Designing a minibinder for ribosomal protein S18-alanine N-acetyltransferase

How can a small helical protein satisfy a surface where greasy and aromatic side chains lie among charges of both signs? It must cover the nonpolar patches without burying a charge that has no partner. That is the problem posed by this site on ribosomal protein S18-alanine N-acetyltransferase from Actinomycetota. All structures and binding effects here are computed, not measured in a laboratory.

Target sequence: MRRRHLRQVLRIDHAVYPRPWSLGLYLGELATIEGRSYLVARRGTQVVGYAGLMVIAGDAHVTTVAVAPSHQHQGIGTRLLLVLVRDAVALGAERITLEVRASNREAQSLYGRFGFAPAGIRKGYYVDNREDAVIMWAIDVTGEEHAARLAGIEASLPRPSVLQGVRSA

Starting binder, 81 residues: MERFLRRLRRYKREIERYFREYDDPQPAIREFNRQHRELLEIVRRYGEEDPELKRRFEEFRFEVFELIMEFFARLHGLRPV

Folding the sequences together gives this model.
């Protein structure tokens, strides 16, 4: 993710999140060199999705994952997560966590494929409807079993991803 | 053990105070990464003789990670998908 992508990122952000991030927040994350990975998925010049995480002391937190509504259910979220999780490992992450809406079973299923397991609930976490968040953790992400899991997911995709400007282990 | 636990509690209070005064989490994250490295050496050195030391360190590490995530969520709105 680069500054030039942020207009399109913010458009998606406003479409998919009840409380979108500000431009200033994205600029702050992009200016942070250590312990951040922010990615865009593009079709041509069009940004169709994005994701990001932070790594702190060997623990990573997925900060955002979004796909443009017009491009959902096409494996874009899966492709973003493959690169994001590999970047987390390259940044020194041993465990990765996220929060997901209790009602979002599709996203929970996707995270389950990546080795995330439910680990708790944050009651009333989402301010728009007071929905609970499921806390999910992926552990031992530096291990061979996890790497084989990622390779299996990648092999199931109909076409390889074209990677530009990404950090990979 | 008691000195180690006092150090952990003191540092946690410093992070909490920092987050009341500042809106940028990055200096606190950098300091936590540095403290974690120093504390990890203590746990490696004494942790096999005192497994409780290792358990307390992991609890502390998780608690500080949660504080940083709560601060980030407060600034940015509550939202991973």
């Amino acid at each position: 993710m680069r500054r030039r992508h942020l207009r399109q990122v913010l458009r998606i952000d406003h479409a998919v999140y009840p409380r979108p991030w500000s431009l200033g927040l994205y600029l702050g994350e992009l200016a942070t060199i250590e312990g951040r990975s922010y990615l865009v998925a593009r079709r041509g010049t069009q940004v169709v999705g994005y994701a990001g995480l932070m790594v702190i002391a060997g623990d990573a937190h997925v900060t955002t994952v979004a796909v443009a509504p017009s491009h959902q259910h096409q494996g874009i979220g899966t492709r973003l997560l493959l690169v994001l999780v590999r970047d987390a490992v390259a940044l020194g992450a041993e465990r990765i966590t996220l929060e997901v809406r209790a009602s979002n079973r599709e996203a929970q299923s996707l995270y389950g494929r990546f080795g995330f397991a439910p680990a708790g609930i944050r009651k009333g976490y989402y301010v728009d409807n007071r929905e609970d968040a499921v806390i999910m953790w992926a552990i031992d992400v530096t291990g061979e079993e996890h790497a084989a899991r990622l390779a299996g997911i990648e092999a199931s995709l109909p076409r390889p991803s074209v990677l530009q400007g990404v950090r990979s282990a | 053990m008691e000195r180690f636990l006092r150090r952990l509690r003191r540092y946690k209070r410093e992070i909490e105070r920092y987050f009341r005064e500042y809106d940028d989490p990055q200096p606190a994250i950098r300091e936590f990464n540095r403290q974690h490295r120093e504390l990890l050496e203590i746990v490696r050195r004494y942790g096999e003789e005192d497994p409780e030391l290792k358990r307390r360190f992991e609890e502390f590490r998780f608690e500080v990670f949660e504080l940083i995530m709560e601060f980030f969520a407060r600034l940015h709105g509550l939202r991973p998908v």

Each trial mutates the current lead, initially the starting binder, and is judged against it. Residues belong to the binder unless marked as the target's.

1. Does M69->I + E70->L + F72->Y + L78->A push predicted affinity up or down? Up, and this variant becomes the current lead. On helix 3, Y72 keeps a ring against target E29 and M54 and adds a hydrogen bond to that glutamate, which a phenylalanine side chain cannot make. I69 still meets target H61, L70 grazes target R122 and Y125, and A78 in the tail lies against target Y126 as well as Y125. V81 loses a backbone hydrogen bond to target Y111. The new hydroxyl plausibly helps, but no single mutation can take the credit.

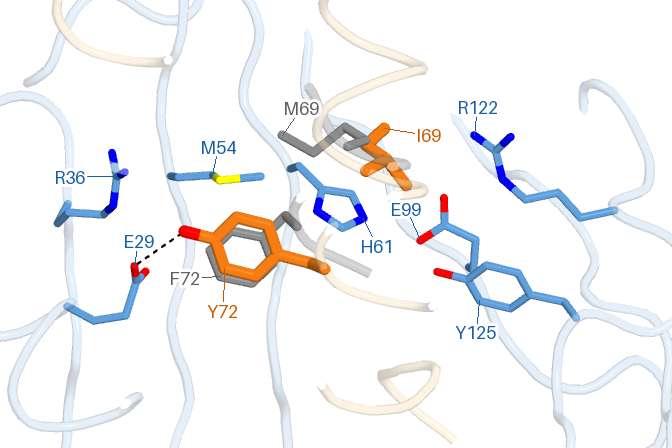
F72->Y and M69->I, with old side chains gray, new ones orange, and target residues including E29, M54 and H61 blue. Here and below, any dashes link polar atoms that lie close in one sampled model; the description keeps to bonds found in a majority of the models.

2. Is it correct that A78->P outperforms the current lead? No, predicted binding is on par, so A78 stays. Both small nonpolar residues rest against target Y125 and Y126, and proline's rigidity appears to add nothing.

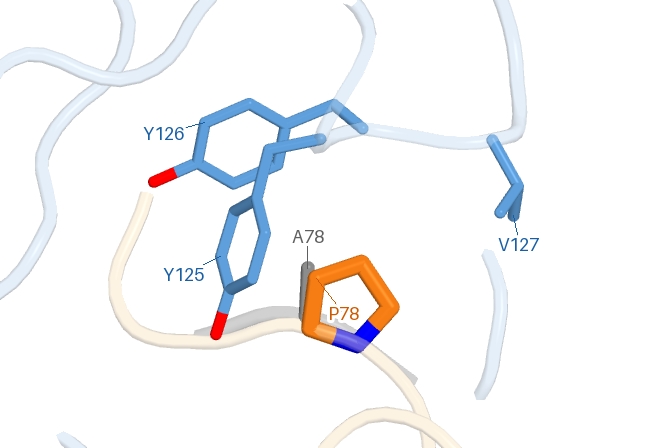
A78->P beside target Y125, Y126 and V127.

3. What is the expected effect of H36->W + I69->Q + Y72->E + H76->E? Binding is expected to diminish greatly, and the variant cannot be placed reliably on the target. In the current lead, H36 touches target A57, I69 meets target H61, and H76 lies against target W21 and L25. Replacing Y72 would also put an acid beside target E29. Repulsion and lost packing are likely causes, though their shares are unknown.

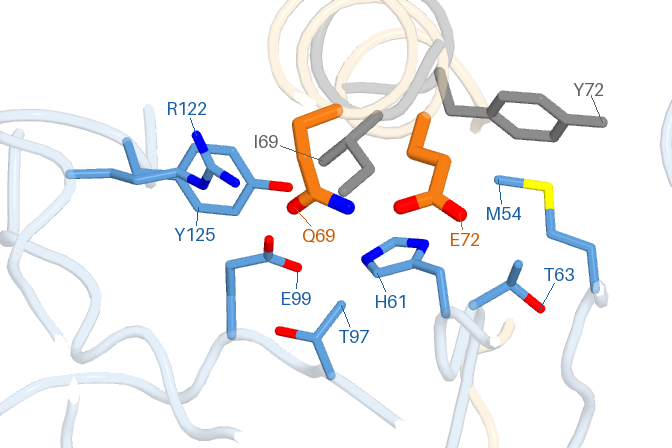
Y72->E and I69->Q, overlaid on the earlier pose, near target M54, H61 and T63.

4. Is R74->K predicted to improve on the current lead? No, the two are roughly equal, and R74 remains. This helix 3 position hydrogen-bonds to target R19 through its backbone, which lysine does too. Y72 loses its packing against target E29 at no evident cost.

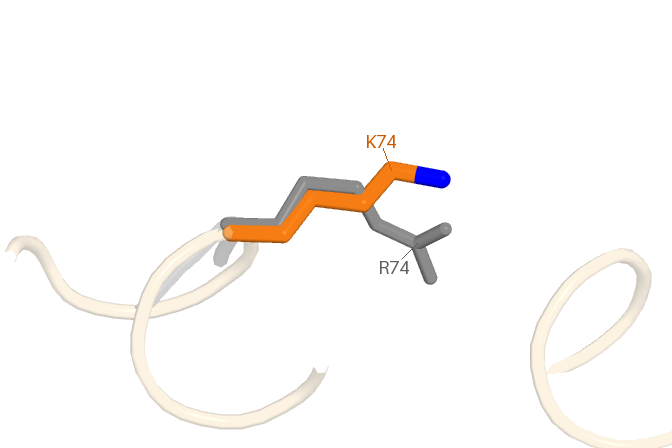
R74->K, with no target residue near enough to draw.

5. How does R61->S change affinity? The prediction leaves it about unchanged, so serine is not adopted. R61, on helix 3, forms a salt bridge with target D59 and hydrogen-bonds to the backbone of target A57, but sits near the like charge of target R95. Serine makes no lasting contact, so lost attraction and relieved repulsion may cancel.

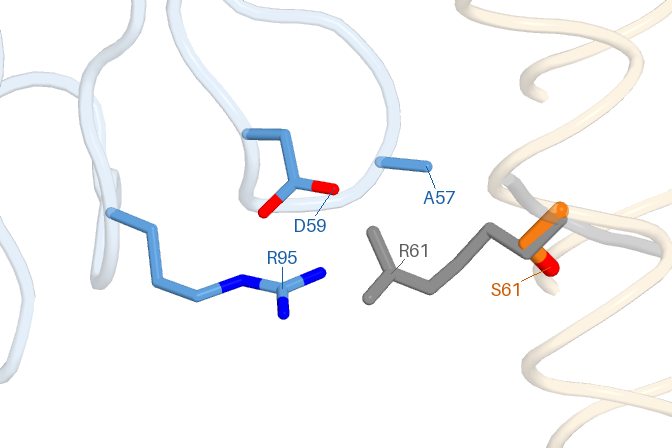
R61->S near target A57, D59 and R95.

6. If I29->W is introduced, what happens to binding? Predicted binding decreases. I29, on helix 2, rests on target I56, while tryptophan also spreads over target T32, R36 and M54. However, Q26 loses its hydrogen bond to target R36, and F32 leaves target I56 and A57. The larger ring seems to gain contacts at its neighbors' expense.

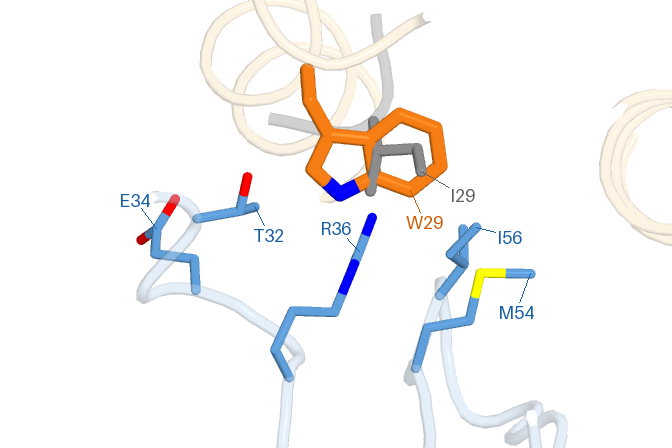
I29->W, with the old binder overlaid on the new pose, near target T32, R36, M54 and I56.

7. Does E58->I + F62->V + E66->P + I68->K move affinity up or down? Far down in the prediction, with no trustworthy bound structure. In the current lead, E58 only brushes target R95, but F62 covers target W137, E66 pairs with target R122, and I68 sits on target M54 and I56. Proline could disrupt helix 3, and lysine would bring charge to a greasy patch, but neither is tested alone.

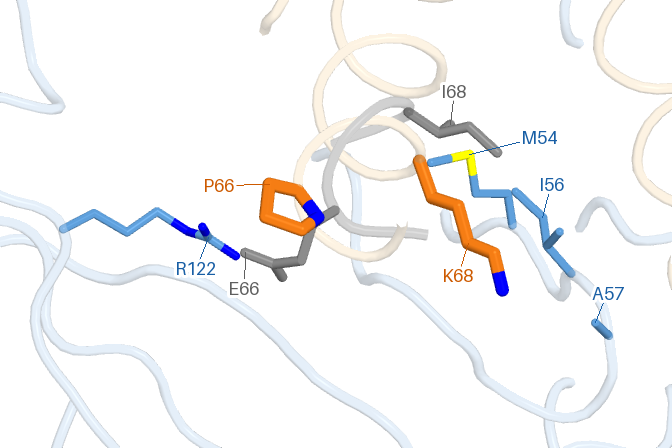
I68->K and E66->P, overlaid on the earlier pose, near target M54, I56 and R122.

8. Is it correct that R61->N outperforms the current lead? Yes, it is predicted to bind better and is carried forward. Asparagine gives up the salt bridge to target D59 and just grazes target A57. N33 also loses its hydrogen bond to target A57, and F65 its contact with target I56. Removing a positive charge near target R95 might help, but serine does that without benefit, so the contacts do not explain the gain.

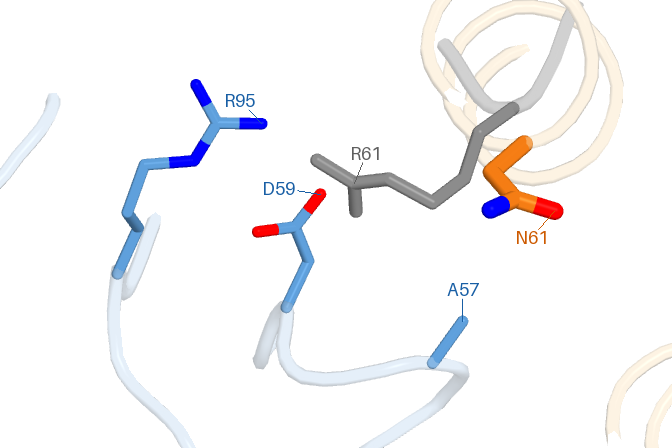
R61->N near target A57, D59 and R95.

9. What effect should F65->M have on binding? It is expected to weaken it. F65, on helix 3, lies across target D59, A60, H61, T97 and W137. Methionine picks up target I56 but loses target A60, T97 and W137, suggesting that a broad, rigid ring covers these strands better than a flexible chain.

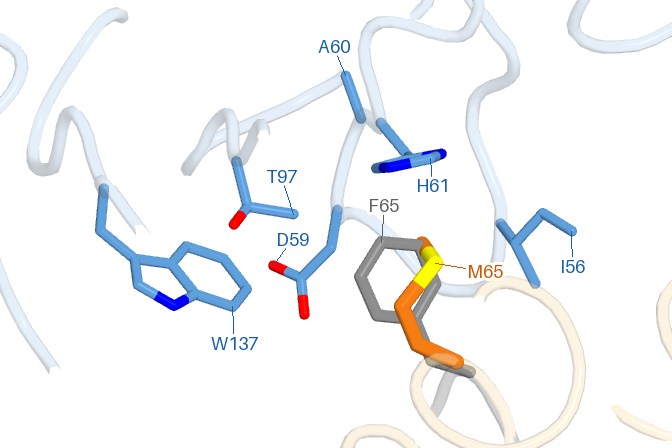
F65->M among target I56, H61, T97 and W137.

10. Is N33->H predicted to be an improvement? No, it comes out about level, and N33 stays. On helix 2, asparagine rests against target E34, whereas histidine only skims target E34 and V55. The salt bridge from R37 to target E34 and the backbone hydrogen bond from H76 to target W21 disappear without an apparent penalty.

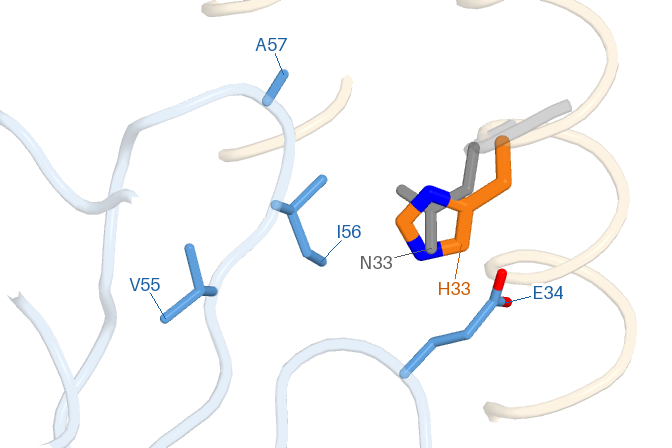
N33->H near target E34, V55, I56 and A57.

11. How does Q26->E + F65->M + I69->M + V81->H change affinity? It lowers predicted affinity sharply, leaving the binding geometry uncertain. Q26, on helix 2, hydrogen-bonds to target E29, T32 and R36, and a glutamate there could repel the first of these. The packing of I69 on target H61 and V81 on target Y17 is also at stake. F65->M is unfavorable alone and probably contributes.

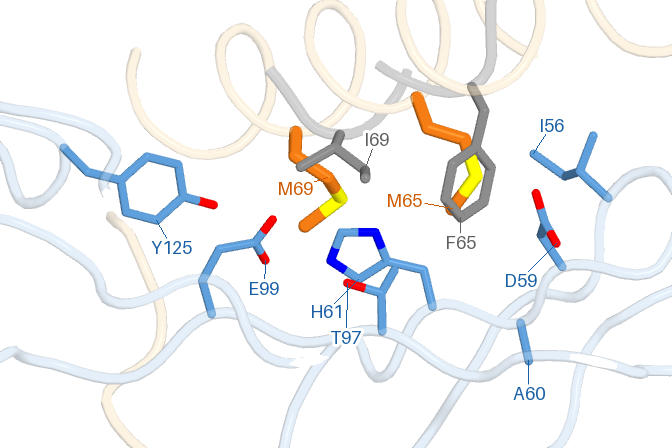
F65->M and I69->M near target I56, H61 and T97.

12. Suppose Q26->H + F62->I + E66->Q + G77->R is introduced: what happens to binding? Computed binding falls steeply, and no dependable complex emerges. Glutamine cannot reproduce the salt bridge from E66 to target R122, and isoleucine removes the ring resting on target W137. Histidine may upset the hydrogen bonds of Q26, while arginine may crowd the loop where G77 skirts target R19 and W21. These effects cannot be separated.

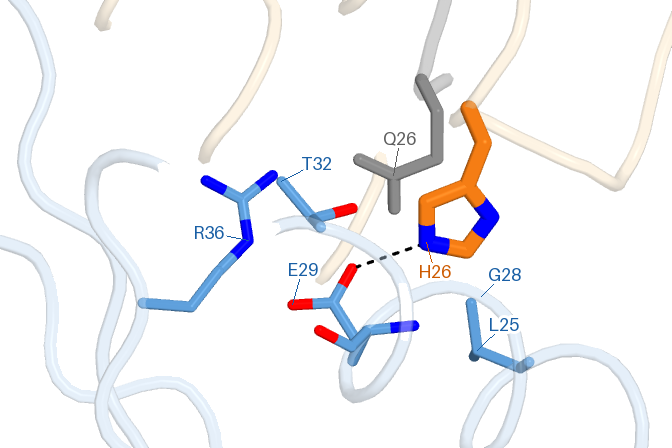
Q26->H near target E29, T32 and R36.

13. Does F19->I send affinity up or down? Predicted affinity goes up by a large margin, making this the current lead. Neither residue at this helix 1 position holds a contact with the target. Elsewhere, N33 and H36 gain hydrogen bonds to the backbone of target A57, and L70 settles against target R122. Q26 loses its bonds to target E29 and T32, and R37 its salt bridge to target E34. The benefit is presumably indirect, perhaps through repacking of the binder's helices.

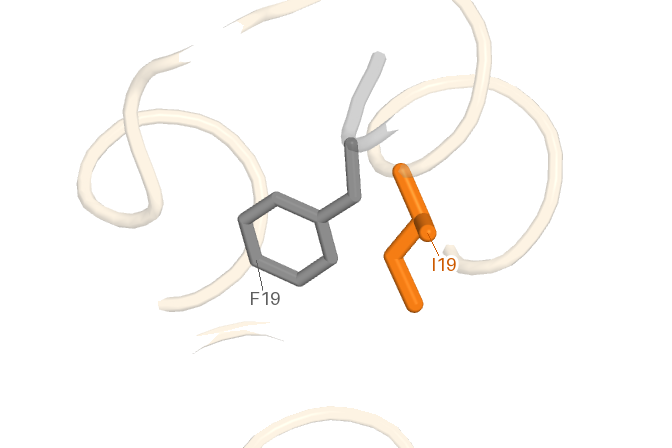
F19->I, with no target residue close enough to show.

14. Is it fair to say that F32->S + E66->D + G77->S + R79->A outperforms the current lead? No, its predicted binding is far poorer and its placement unreliable. S32 lacks the ring that covers target I56 and A57, D66 has less reach toward target R122, and S77 may restrict the loop. A79 cannot form the tail's salt bridge to target D13. Any of these could contribute.

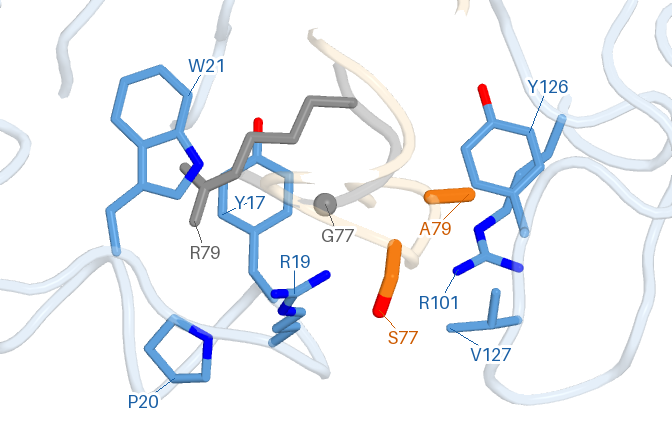
R79->A and G77->S, overlaid on the earlier pose, near target Y17, R19 and W21.

15. What is the expected effect of F65->G + I69->V + Y72->Q + R79->K? A large loss of binding is expected, with no well-defined complex. The rings that meet target W137 and M54 are gone, and the side chain against target H61 shrinks. Lysine keeps the charge of R79 but lacks its flat, multiply hydrogen-bonding tip. The combination probably weakens several anchors at once.

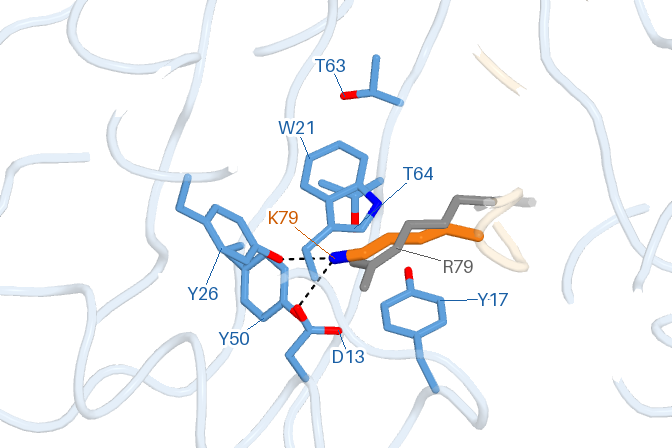
R79->K near target D13, Y17, W21 and T64.

16. Is R79->W predicted to improve on the current lead? No, it is a long step backward. R79 pairs with target D13, lies against target Y17 and W21, and hydrogen-bonds to target T64 and the backbone of target R19. Tryptophan trades all this for contact with target Y126, and helix 2 loses contacts with target I56 and A57. Gains elsewhere, such as F65 meeting target M54, do not compensate. This pocket appears to need charge and hydrogen bonds as well as a flat surface.

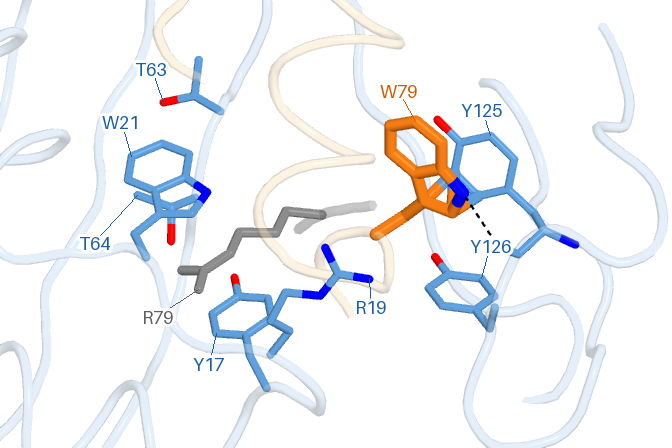
R79->W among target Y17, W21, T64 and Y126.

The best design overall comes from trial 13. It carries F19->I + R61->N + M69->I + E70->L + F72->Y + L78->A and is predicted to bind far better than the start, in a confidently modelled complex.

Final sequence: MERFLRRLRRYKREIERYIREYDDPQPAIREFNRQHRELLEIVRRYGEEDPELKRRFEEFNFEVFELIILFYARLHGARPV

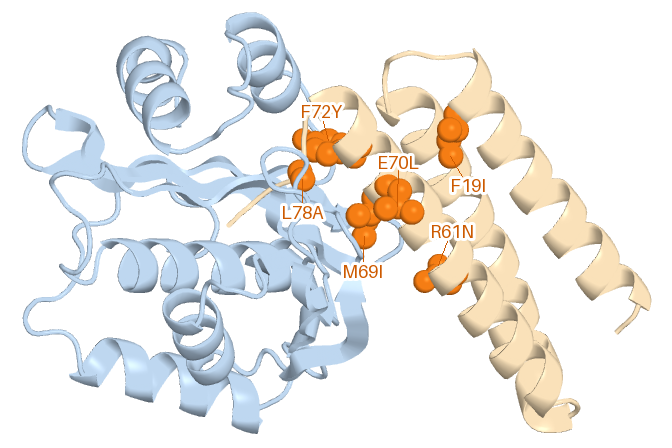
The final complex, with the target pale blue, the binder pale orange, and side chains that differ from the start as orange spheres.

What does this target want from a binder? The predictions favor arginine at binder position 79, reaching target D13 beside target Y17 and W21, and phenylalanine at 65, over target T97 and W137. They also favor isoleucine over tryptophan at 29, asparagine at 61 and, away from the interface, isoleucine at 19. Evidence from combined mutations is less specific, but supports nonpolar F32 and I68 against target I56, acidic E66 opposite target R122, Y72 bonding to target E29, and H76 against target W21.

The substitutions tried singly at binder positions 33, 74 and 78 are tolerated. The predictions disfavor tryptophan at 79, methionine at 65, and combinations that strip away interface rings, put acids near target E29, charge the nonpolar patch or place proline within helix 3.